What a thioredoxin-like surface asks of a three-helix binder

The target is a thiol-disulfide isomerase/thioredoxin from Terriglobales, possibly one domain of a longer protein: MASAQLTSPGTARTAPNFSRLDLNHNNIRLSSYRGKVVLLNFWATWCGPCLTEMPIFTAWQREYGSEKFQVIGVSMDDGAPEVIAATRKMKIDYRVFMGDAHLGIAYGGVLGLPVTFLTDRNDKIRARYDGAADPEGLRKDIETLLRMK

The binder is a minibinder of 84 residues, and its starting sequence is this: DRRRRKYRRYLRWIRFFERMFRAYREDGIFFRRYYRMFQEALEALLESLDGRRPAISEEQRKELLKRWQKLRREIERYYRERAQ

Predicted structure:
């Protein structure tokens, strides 16, 4: 599926908060990223299209820096060891934590992968992408949100 | 080799849907929206198994299809019983 039109700030819902341990056992809390555009990506090690996207997100994290932009990966795998191995092999250096069905429910249901959410700087969900998004379109959406206050 | 990797991928998808269904059921949340989401996901995966070039053996495809149909019947029964 291609990029969707960004939801307006007036109708966008607030992203459900979470507080979890990432793969390095450090706490990751969504509310700590208020003021930044967040790309929240639900994925799994057995999802081919997911693996194709992740190096692109890594490059964007480096390009846009951490002051205004944050990629967060939510693994829907059964266990952490395979996820740790995969992220090391792919050299993914943005934060990843183990998700679950309840977090998927909070975000409106996650039954296919990948699913990507894009927030603005005020924690509002401005887009949801089901399936691998067109990188050019997603990049344009990120840059639009980065220009906003 | 490639066939085994692809078979395992499909199997992990089935297990993912099983985990999601089990959790949605345990949470006590019954919504027609979730029923439709499960049906659509199962149909999409079944369509991918019917490709013109089988990526997996016929035996593996039959086993996956049987497992999908069993899960589909379980989900349909659960939501039908609560649709009243």
């Amino acid at each position: 599926m291609a990029s969707a039109q960004l939801t307006s700030p007036g109708t966008a819902r607030t992203a459900p908060n979470f507080s979890r341990l990432d793969l390095n056992h450090n706490n990751i809390r969504l509310s700590s990223y208020r003021g930044k555009v967040v790309l929240l990506n639900f994925w799994a090690t057995w999802c081919g299209p997911c693996l194709t996207e992740m190096p692109i997100f890594t490059a964007w994290q480096r390009e846009y820096g951490s002051e205004k932009f944050q990629v967060i990966g939510v693994s829907m795998d059964d266990g952490a060891p395979e996820v740790i191995a995969a992220t090391r092999k792919m050299k993914i250096d943005y934060r990843v934590f183990m998700g679950d069905a309840h977090l998927g429910i909070a975000y409106g249901g996650v039954l296919g992968l990948p699913v990507t959410f894009l927030t603005d700087r005020n924690d509002k969900i401005r887009a949801r992408y089901d399936g691998a998004a067109d990188p050019e379109g997603l990049r344009k959406d990120i840059e639009t949100l980065l220009r906003m206050k | 080799d490639r066939r085994r990797r692809k078979y395992r991928r499909y199997l992990r998808w089935i297990r993912f849907f099983e985990r999601m269904f089990r959790a949605y059921r345990e949470d006590g949340i019954f919504f027609r929206r979730y029923y439709r989401m499960f049906q659509e996901a199962l149909e999409a995966l079944l369509e991918s198994l019917d490709g013109r070039r089988p990526a997996i053996s016929e035996e593996q495809r039959k086993e996956l299809l049987k497992r999908w149909q069993k899960l589909r019947r379980e989900i349909e029964r659960y939501y039908r019983e609560r649709a009243q």

The site on the target is mostly loops. Trp46 stands beside Cys47, in the Trp-Cys-Gly-Pro-Cys motif typical of thioredoxin-type active sites. Around it lie Met76, Asp77 and Asp78, then the stretch from Gly108 to Leu113, and one helix offers Ala101, His102 and Ile105. The surface is therefore largely greasy, with acid at one edge and a histidine at another. The starting binder lays its first helix across most of this, while its second helix reaches Gly108, Gly109 and Leu111. Every structure here is a computed model, and every change in binding is a model's forecast, not a laboratory observation.

The first mutant carries two substitutions in helix 1, glutamine in place of Arg19 and glutamate in place of Met20. Arg19 hydrogen-bonds to the backbone of the target's Met76 and forms a salt bridge with Asp78; Met20 packs against Met76, Ala101 and Leu111. Under this pair, binding to the target is predicted to be much worse, and the working design stays as it was. The model no longer settles on a confident placement for the binder. A likely strain is the negative charge of Glu20 among greasy neighbors, though the two changes are not separated.

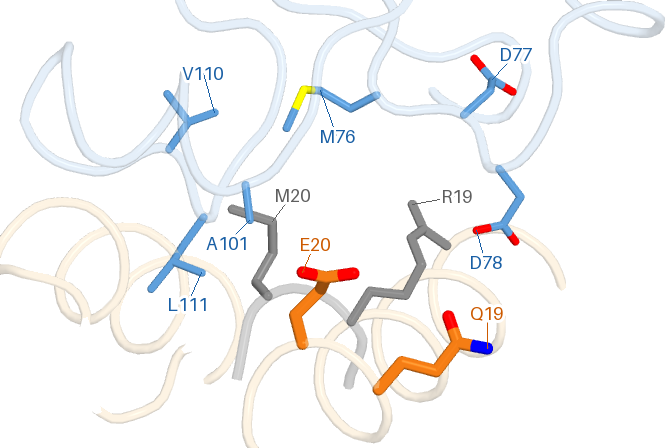
Glutamate in place of Met20 and glutamine in place of Arg19, laid onto the earlier pose, with new side chains in orange, old ones in gray and the target's Met76, Asp77, Asp78, Ala101, Val110 and Leu111 in blue. Throughout, dashed lines are the polar contacts of just the one model drawn; the text follows the consensus of the predictions, so the two can differ.

Next come lysine in place of Phe16 and serine in place of Asp27, both in helix 1. Phe16 packs on the target's Trp46, Met76 and Leu111, while Asp27 has no steady contact. Due to these substitutions, the interaction is badly undermined, by the model's estimate, and they are dropped. Again no placement can be trusted. Lysine probably suits this spot poorly because it brings a charge to a pocket of greasy side chains, but serine's share is unknown.

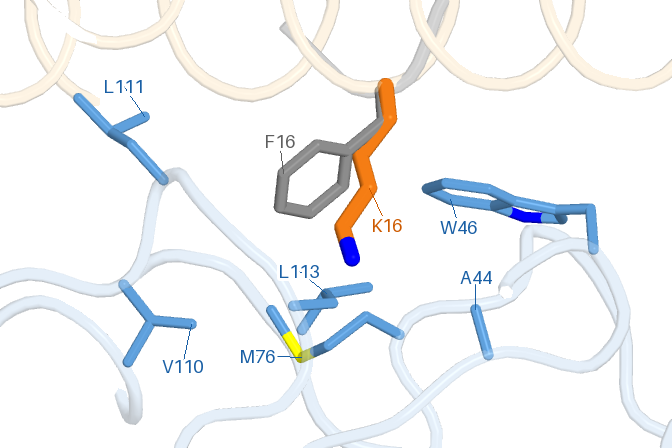
Lysine in place of Phe16, laid onto the earlier pose, near the target's Ala44, Trp46, Met76, Val110, Leu111 and Leu113.

The third mutant has glutamate in place of Ala23, in helix 1, and asparagine in place of Tyr34, in helix 2. Both old residues make only light contact: Ala23 with the target's Ala101 and His102, Tyr34 with Ile105 and Leu111. The likely effect of the pair is that binding gets much weaker, and the working design is kept. The predicted pose is lost. One possible cause is that a larger, charged side chain does not fit where alanine sits close to the target, but the test cannot isolate it.

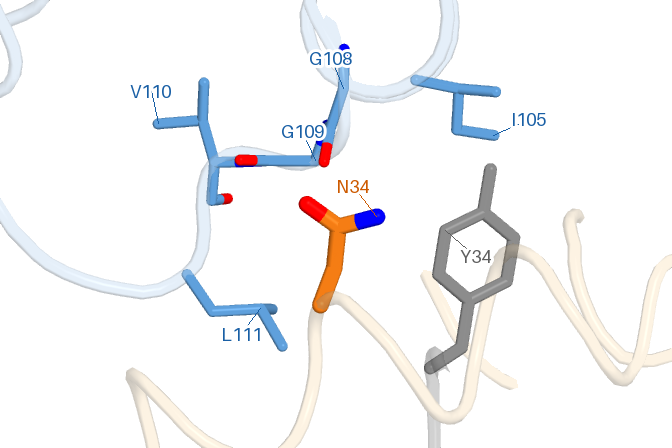
Asparagine in place of Tyr34, laid onto the earlier pose, near the target's Ile105, Gly108, Gly109, Val110 and Leu111.

A single substitution follows, glycine in place of Arg12 in helix 1. Arg12 packs on the target's Trp46 and forms a salt bridge with Glu82. The Arg12 to glycine variant is a keeper; it is predicted to bind the target better, and it becomes the working design. Gly12 only grazes Trp46. Arg15 gains a salt bridge with the target's Asp78, while Arg9 loses its hydrogen bond to the backbone of Trp46 and Met20 loses its packing on Met76. With more contacts lost than gained, the list does not really explain the improvement.

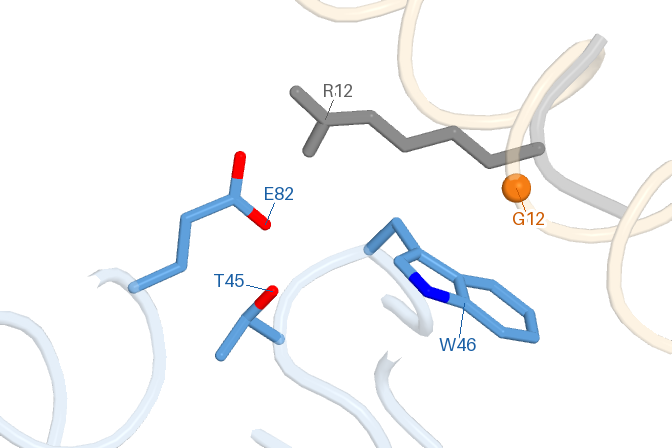
Glycine in place of Arg12, near the target's Thr45, Trp46 and Glu82.

Now arginine replaces Glu26, near the end of helix 1, and lysine replaces Ile29, in the loop that follows. Glu26 lightly touches the target's His102, and Ile29 packs on Ile105. Under this pair, binding is predicted to be far worse, so neither is carried forward. Neither new residue holds a steady contact with the target. Trading greasy Ile29 for a charged lysine plausibly costs the packing on Ile105, though arginine may contribute as well.

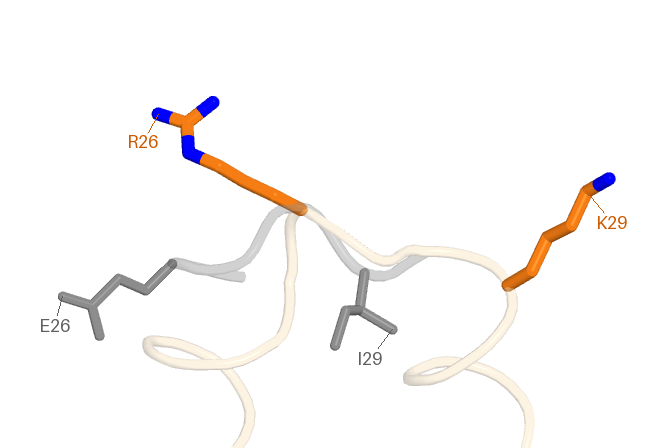
Lysine in place of Ile29 and arginine in place of Glu26, with the old binder laid onto the new pose and no target residue close enough to be drawn.

The next mutant puts tyrosine in place of Gly12 and asparagine in place of Ala23, both in helix 1. Gly12 lightly touches the target's Trp46; Ala23 does the same with Ala101, His102 and Ile105. Due to these changes, the interaction is expected to be undermined, and the working design stands. The binder shifts to a different pose, in which neither position steadily meets the target. Both new side chains are larger than the old, so crowding is a reasonable guess, for either or both.

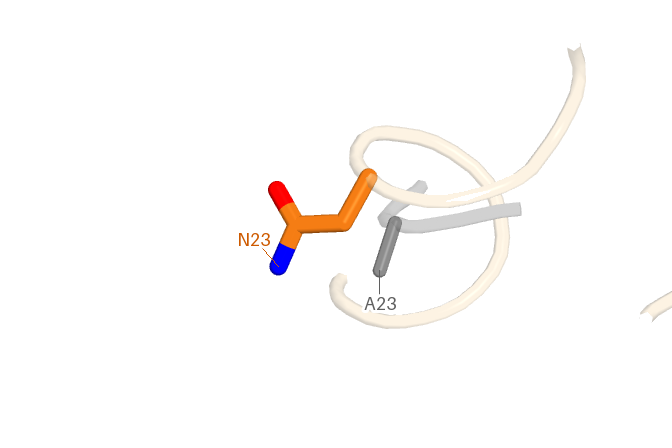
Asparagine in place of Ala23, with the old binder laid onto the new pose and no target residue close enough to be drawn.

Phenylalanine in place of Tyr24, in helix 1, is tried with valine in place of Arg33, in helix 2. Tyr24 packs on the target's Ile105 and Leu111; Arg33 has no steady contact at this stage. The likely effect is that binding gets much weaker, according to the model, and both are dropped. No confident placement remains. Phenylalanine differs from tyrosine only by lacking the hydroxyl, and the contacts do not show why the pair should cost so much.

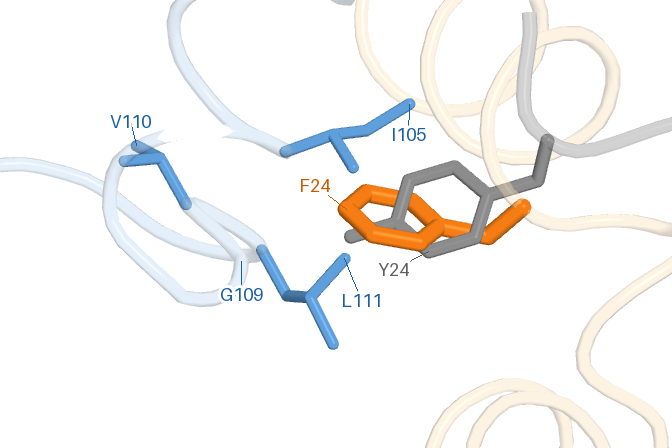
Phenylalanine in place of Tyr24, near the target's Ile105, Gly109, Val110 and Leu111.

Aspartate in place of Tyr34, in helix 2, comes with arginine in place of Glu76, in helix 3. Tyr34 lightly touches the target's Gly108, Gly109 and Leu111, and Glu76 touches nothing on it. The double variant is a keeper, predicted to bind the target better, and both changes enter the working design. Asp34 only brushes Leu111 and Arg76 stays clear of the target. Met37 now packs on Gly109, while Tyr24 no longer packs on Leu111. These small shifts do not settle which change helps, or why.

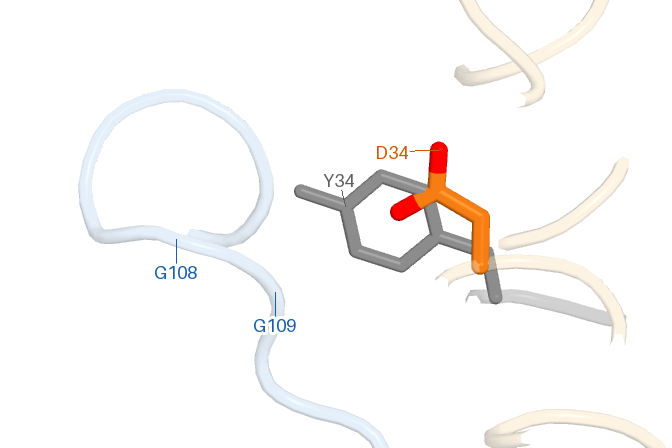
Aspartate in place of Tyr34, near the target's Gly108 and Gly109.

The next pair is lysine in place of Glu26, in helix 1, and valine in place of Asp34, in helix 2. Glu26 now hydrogen-bonds to the target's His102, and Asp34 brushes Leu111. Under this pair, predicted binding is far worse, and the working design does not change. Both positions lose steady contact. Arg9 also comes away from Trp46, and Ala23 from Ala101 and His102. Reversing the charge at position 26 may remove a favorable partner for His102, but valine could matter too.

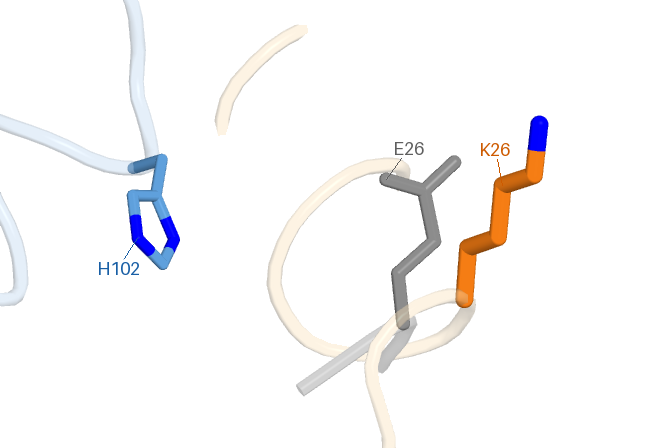
Lysine in place of Glu26, near the target's His102.

Two more helix 1 substitutions arrive together: asparagine in place of Arg9 and glutamate in place of Asp27. Arg9 packs on the target's Trp46, and Asp27 hydrogen-bonds to His102. Due to this pair, the interaction is reinforced, the model predicts, and both are carried forward. Asn9 still packs on Trp46. Glu27 keeps the hydrogen bond and also packs on His102 and Ile105, plausibly because it keeps the acid on a longer side chain. Whether that drives the gain is not isolated.

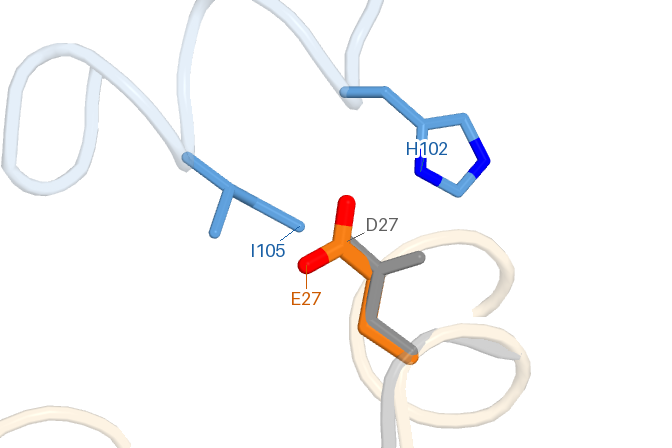
Glutamate in place of Asp27, near the target's His102 and Ile105.

Valine in place of Trp13, in the middle of helix 1, is tested alone. Trp13 packs on the target's Trp46, Cys47, Gly112 and Leu113. The likely effect of this substitution is that binding gets weaker, by prediction, and tryptophan stays. Val13 packs only on Trp46, and Glu26 loses its packing on His102. The simplest inference is size: valine is much smaller than tryptophan and covers less of the surface.

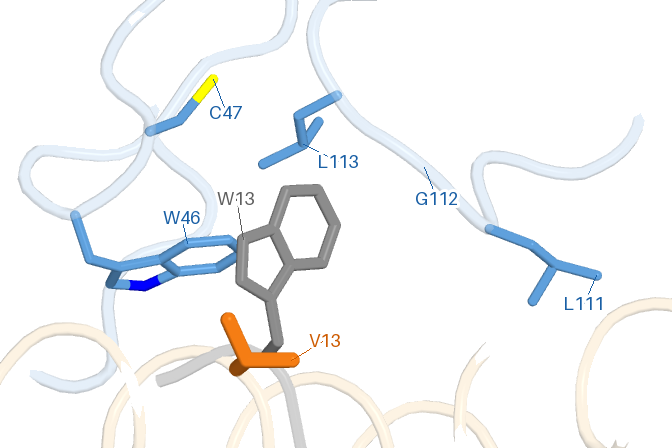
Valine in place of Trp13, near the target's Trp46, Cys47, Leu111, Gly112 and Leu113.

Methionine in place of Phe17 and threonine in place of Met20 come next, both in helix 1. Phe17 barely meets the target's Leu111, while Met20 packs on Ala101 and Leu111. The variant is a keeper; it is predicted to bind the target better and becomes the working design. Met17 now packs on Leu111, as do Thr20 and Ala41, the last from helix 2. In exchange, Thr20 gives up Ala101, Trp13 lets go of Gly112 and Leu113, and Arg15 loses its salt bridge with Asp78. Closer greasy packing around Leu111 may account for the gain, with credit shared between the two changes.

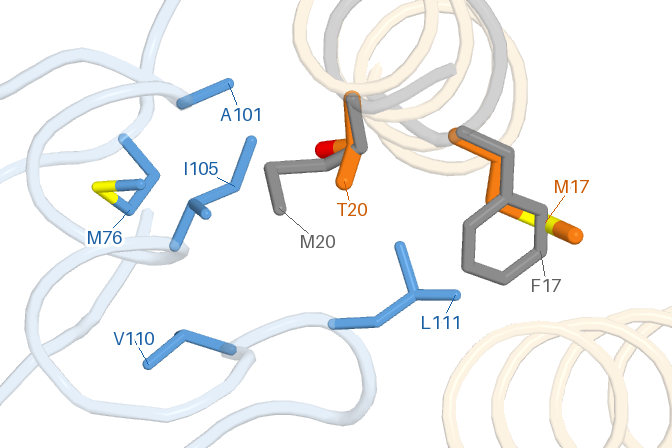
Threonine in place of Met20 and methionine in place of Phe17, near the target's Met76, Ala101, Ile105, Val110 and Leu111.

The acidic end of helix 1 is then altered, with aspartate in place of Glu26 and glutamine in place of Glu27. Both glutamates hydrogen-bond to the target's His102 and pack on it. Under these changes, binding is predicted to be worse, and the glutamates remain. Gln27 keeps both contacts, but Asp26 keeps neither, perhaps because its side chain is shorter. Arg15 regains Asp78 and Phe16 reaches Val110, while Met17 and Ala41 lose Leu111.

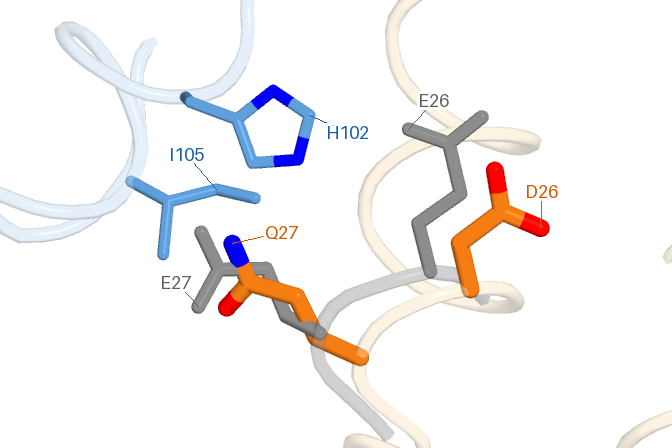
Glutamine in place of Glu27 and aspartate in place of Glu26, near the target's His102 and Ile105.

Leucine replaces two aromatic residues, Phe21 in helix 1 and Tyr79 in helix 3. Neither has a steady contact with the target. Due to this pair, the interaction is expected to be severely undermined, and it goes no further. The new leucines do not touch the target either. Elsewhere, Trp13 meets Gly112, Arg15 pairs with Asp78 and Phe16 packs on Val110, but Met17 and Thr20 leave Leu111 and Met37 leaves Gly109. The direct contacts do not explain so large a loss; the aromatics may help hold the binder's own shape.

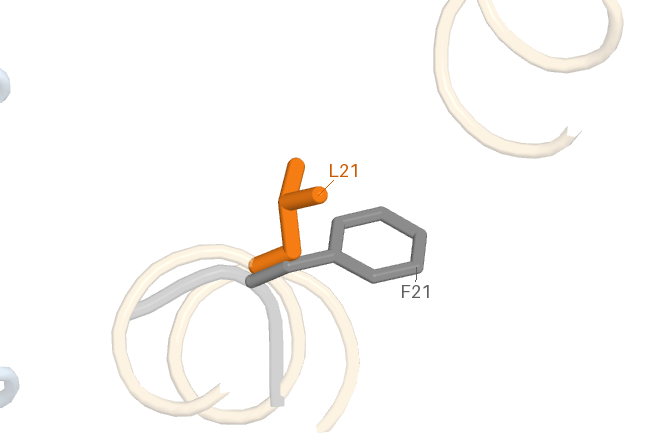
Leucine in place of Phe21, with no target residue close enough to be drawn.

Asparagine in place of Arg19, in helix 1, is paired with arginine in place of Gln69, in helix 3. Arg19 hydrogen-bonds to the backbone of the target's Met76, and packs on and pairs with Asp78; Gln69 touches nothing there. The likely effect is that binding gets neither stronger nor weaker, in the model's view, and the working design is left alone. Asn19 hydrogen-bonds to Asp78, and Arg15 adds a salt bridge to the same residue. These polar contacts may compensate for what Arg19 gave.

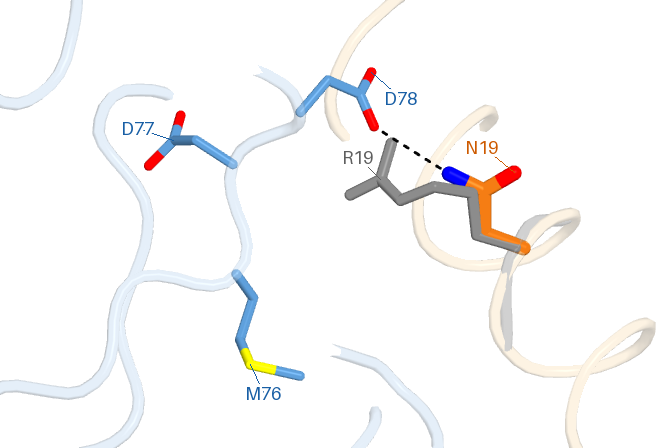
Asparagine in place of Arg19, near the target's Met76, Asp77 and Asp78.

Tyrosine in place of Met17 joins alanine in place of Tyr24, both in helix 1. Met17 packs on the target's Leu111 and Tyr24 on Ile105. The double variant is a drop, predicted to bind the target worse. Tyr17 and Ala24 only graze those same residues. Trp13 gains Cys47 and Leu113, and Arg15 gains Asp78, but Thr20 and Ala41 lose Leu111 and Met37 loses Gly109. Alanine is probably too small to replace tyrosine's packing, though Tyr17 may share the blame.

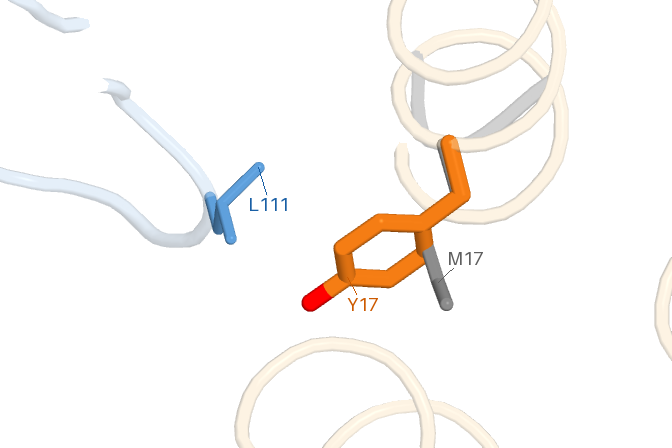
Tyrosine in place of Met17, near the target's Leu111.

With the trials finished, the overall best is the mutant that brought in Met17 and Thr20, on top of the earlier kept changes. Its predicted binding is far better than the start's, and its modelled interface is confident: DRRRRKYRNYLGWIRFMERTFRAYREEGIFFRRDYRMFQEALEALLESLDGRRPAISEEQRKELLKRWQKLRREIRRYYRERAQ

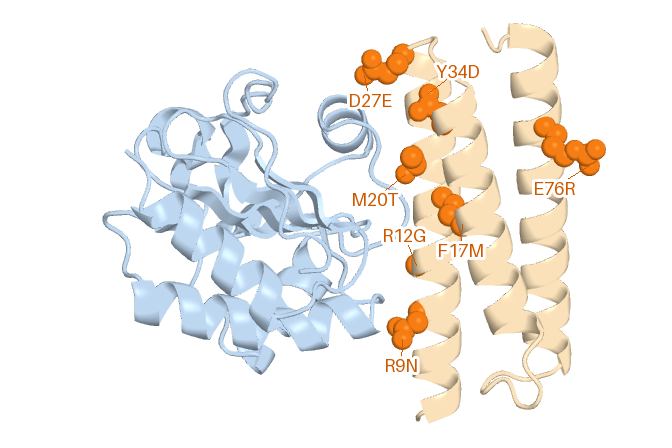
The whole final complex, with the target in pale blue, the binder in pale orange and the side chains that differ from the start shown as orange spheres.

What does this target want from a binder? The predictions favor a greasy face on helix 1. Trp13 belongs over Trp46, where valine alone is a loss. Phe16 spans Trp46, Met76, Leu111 and Leu113, and lysine there came with a collapse. Around Leu111, Met17 and Thr20 do well together, with Met37, Phe38 and Ala41 of helix 2 packing alongside, though those three were never varied. Tyr24 seems worth keeping against Ile105, since both replacements fared worse in company.

Near His102, the predictions favor glutamate at 26 and 27, and a small alanine at 23. Near Asp78, a polar residue at 19 suffices: arginine and asparagine look equivalent in the one pairing that held. Position 12 prefers glycine to arginine, for reasons the contacts leave open. What to avoid is charge in the greasy center, positive charge at 26, and bulk at 23. Most of these cautions rest on paired changes, so they are best held as leanings until each is tested alone.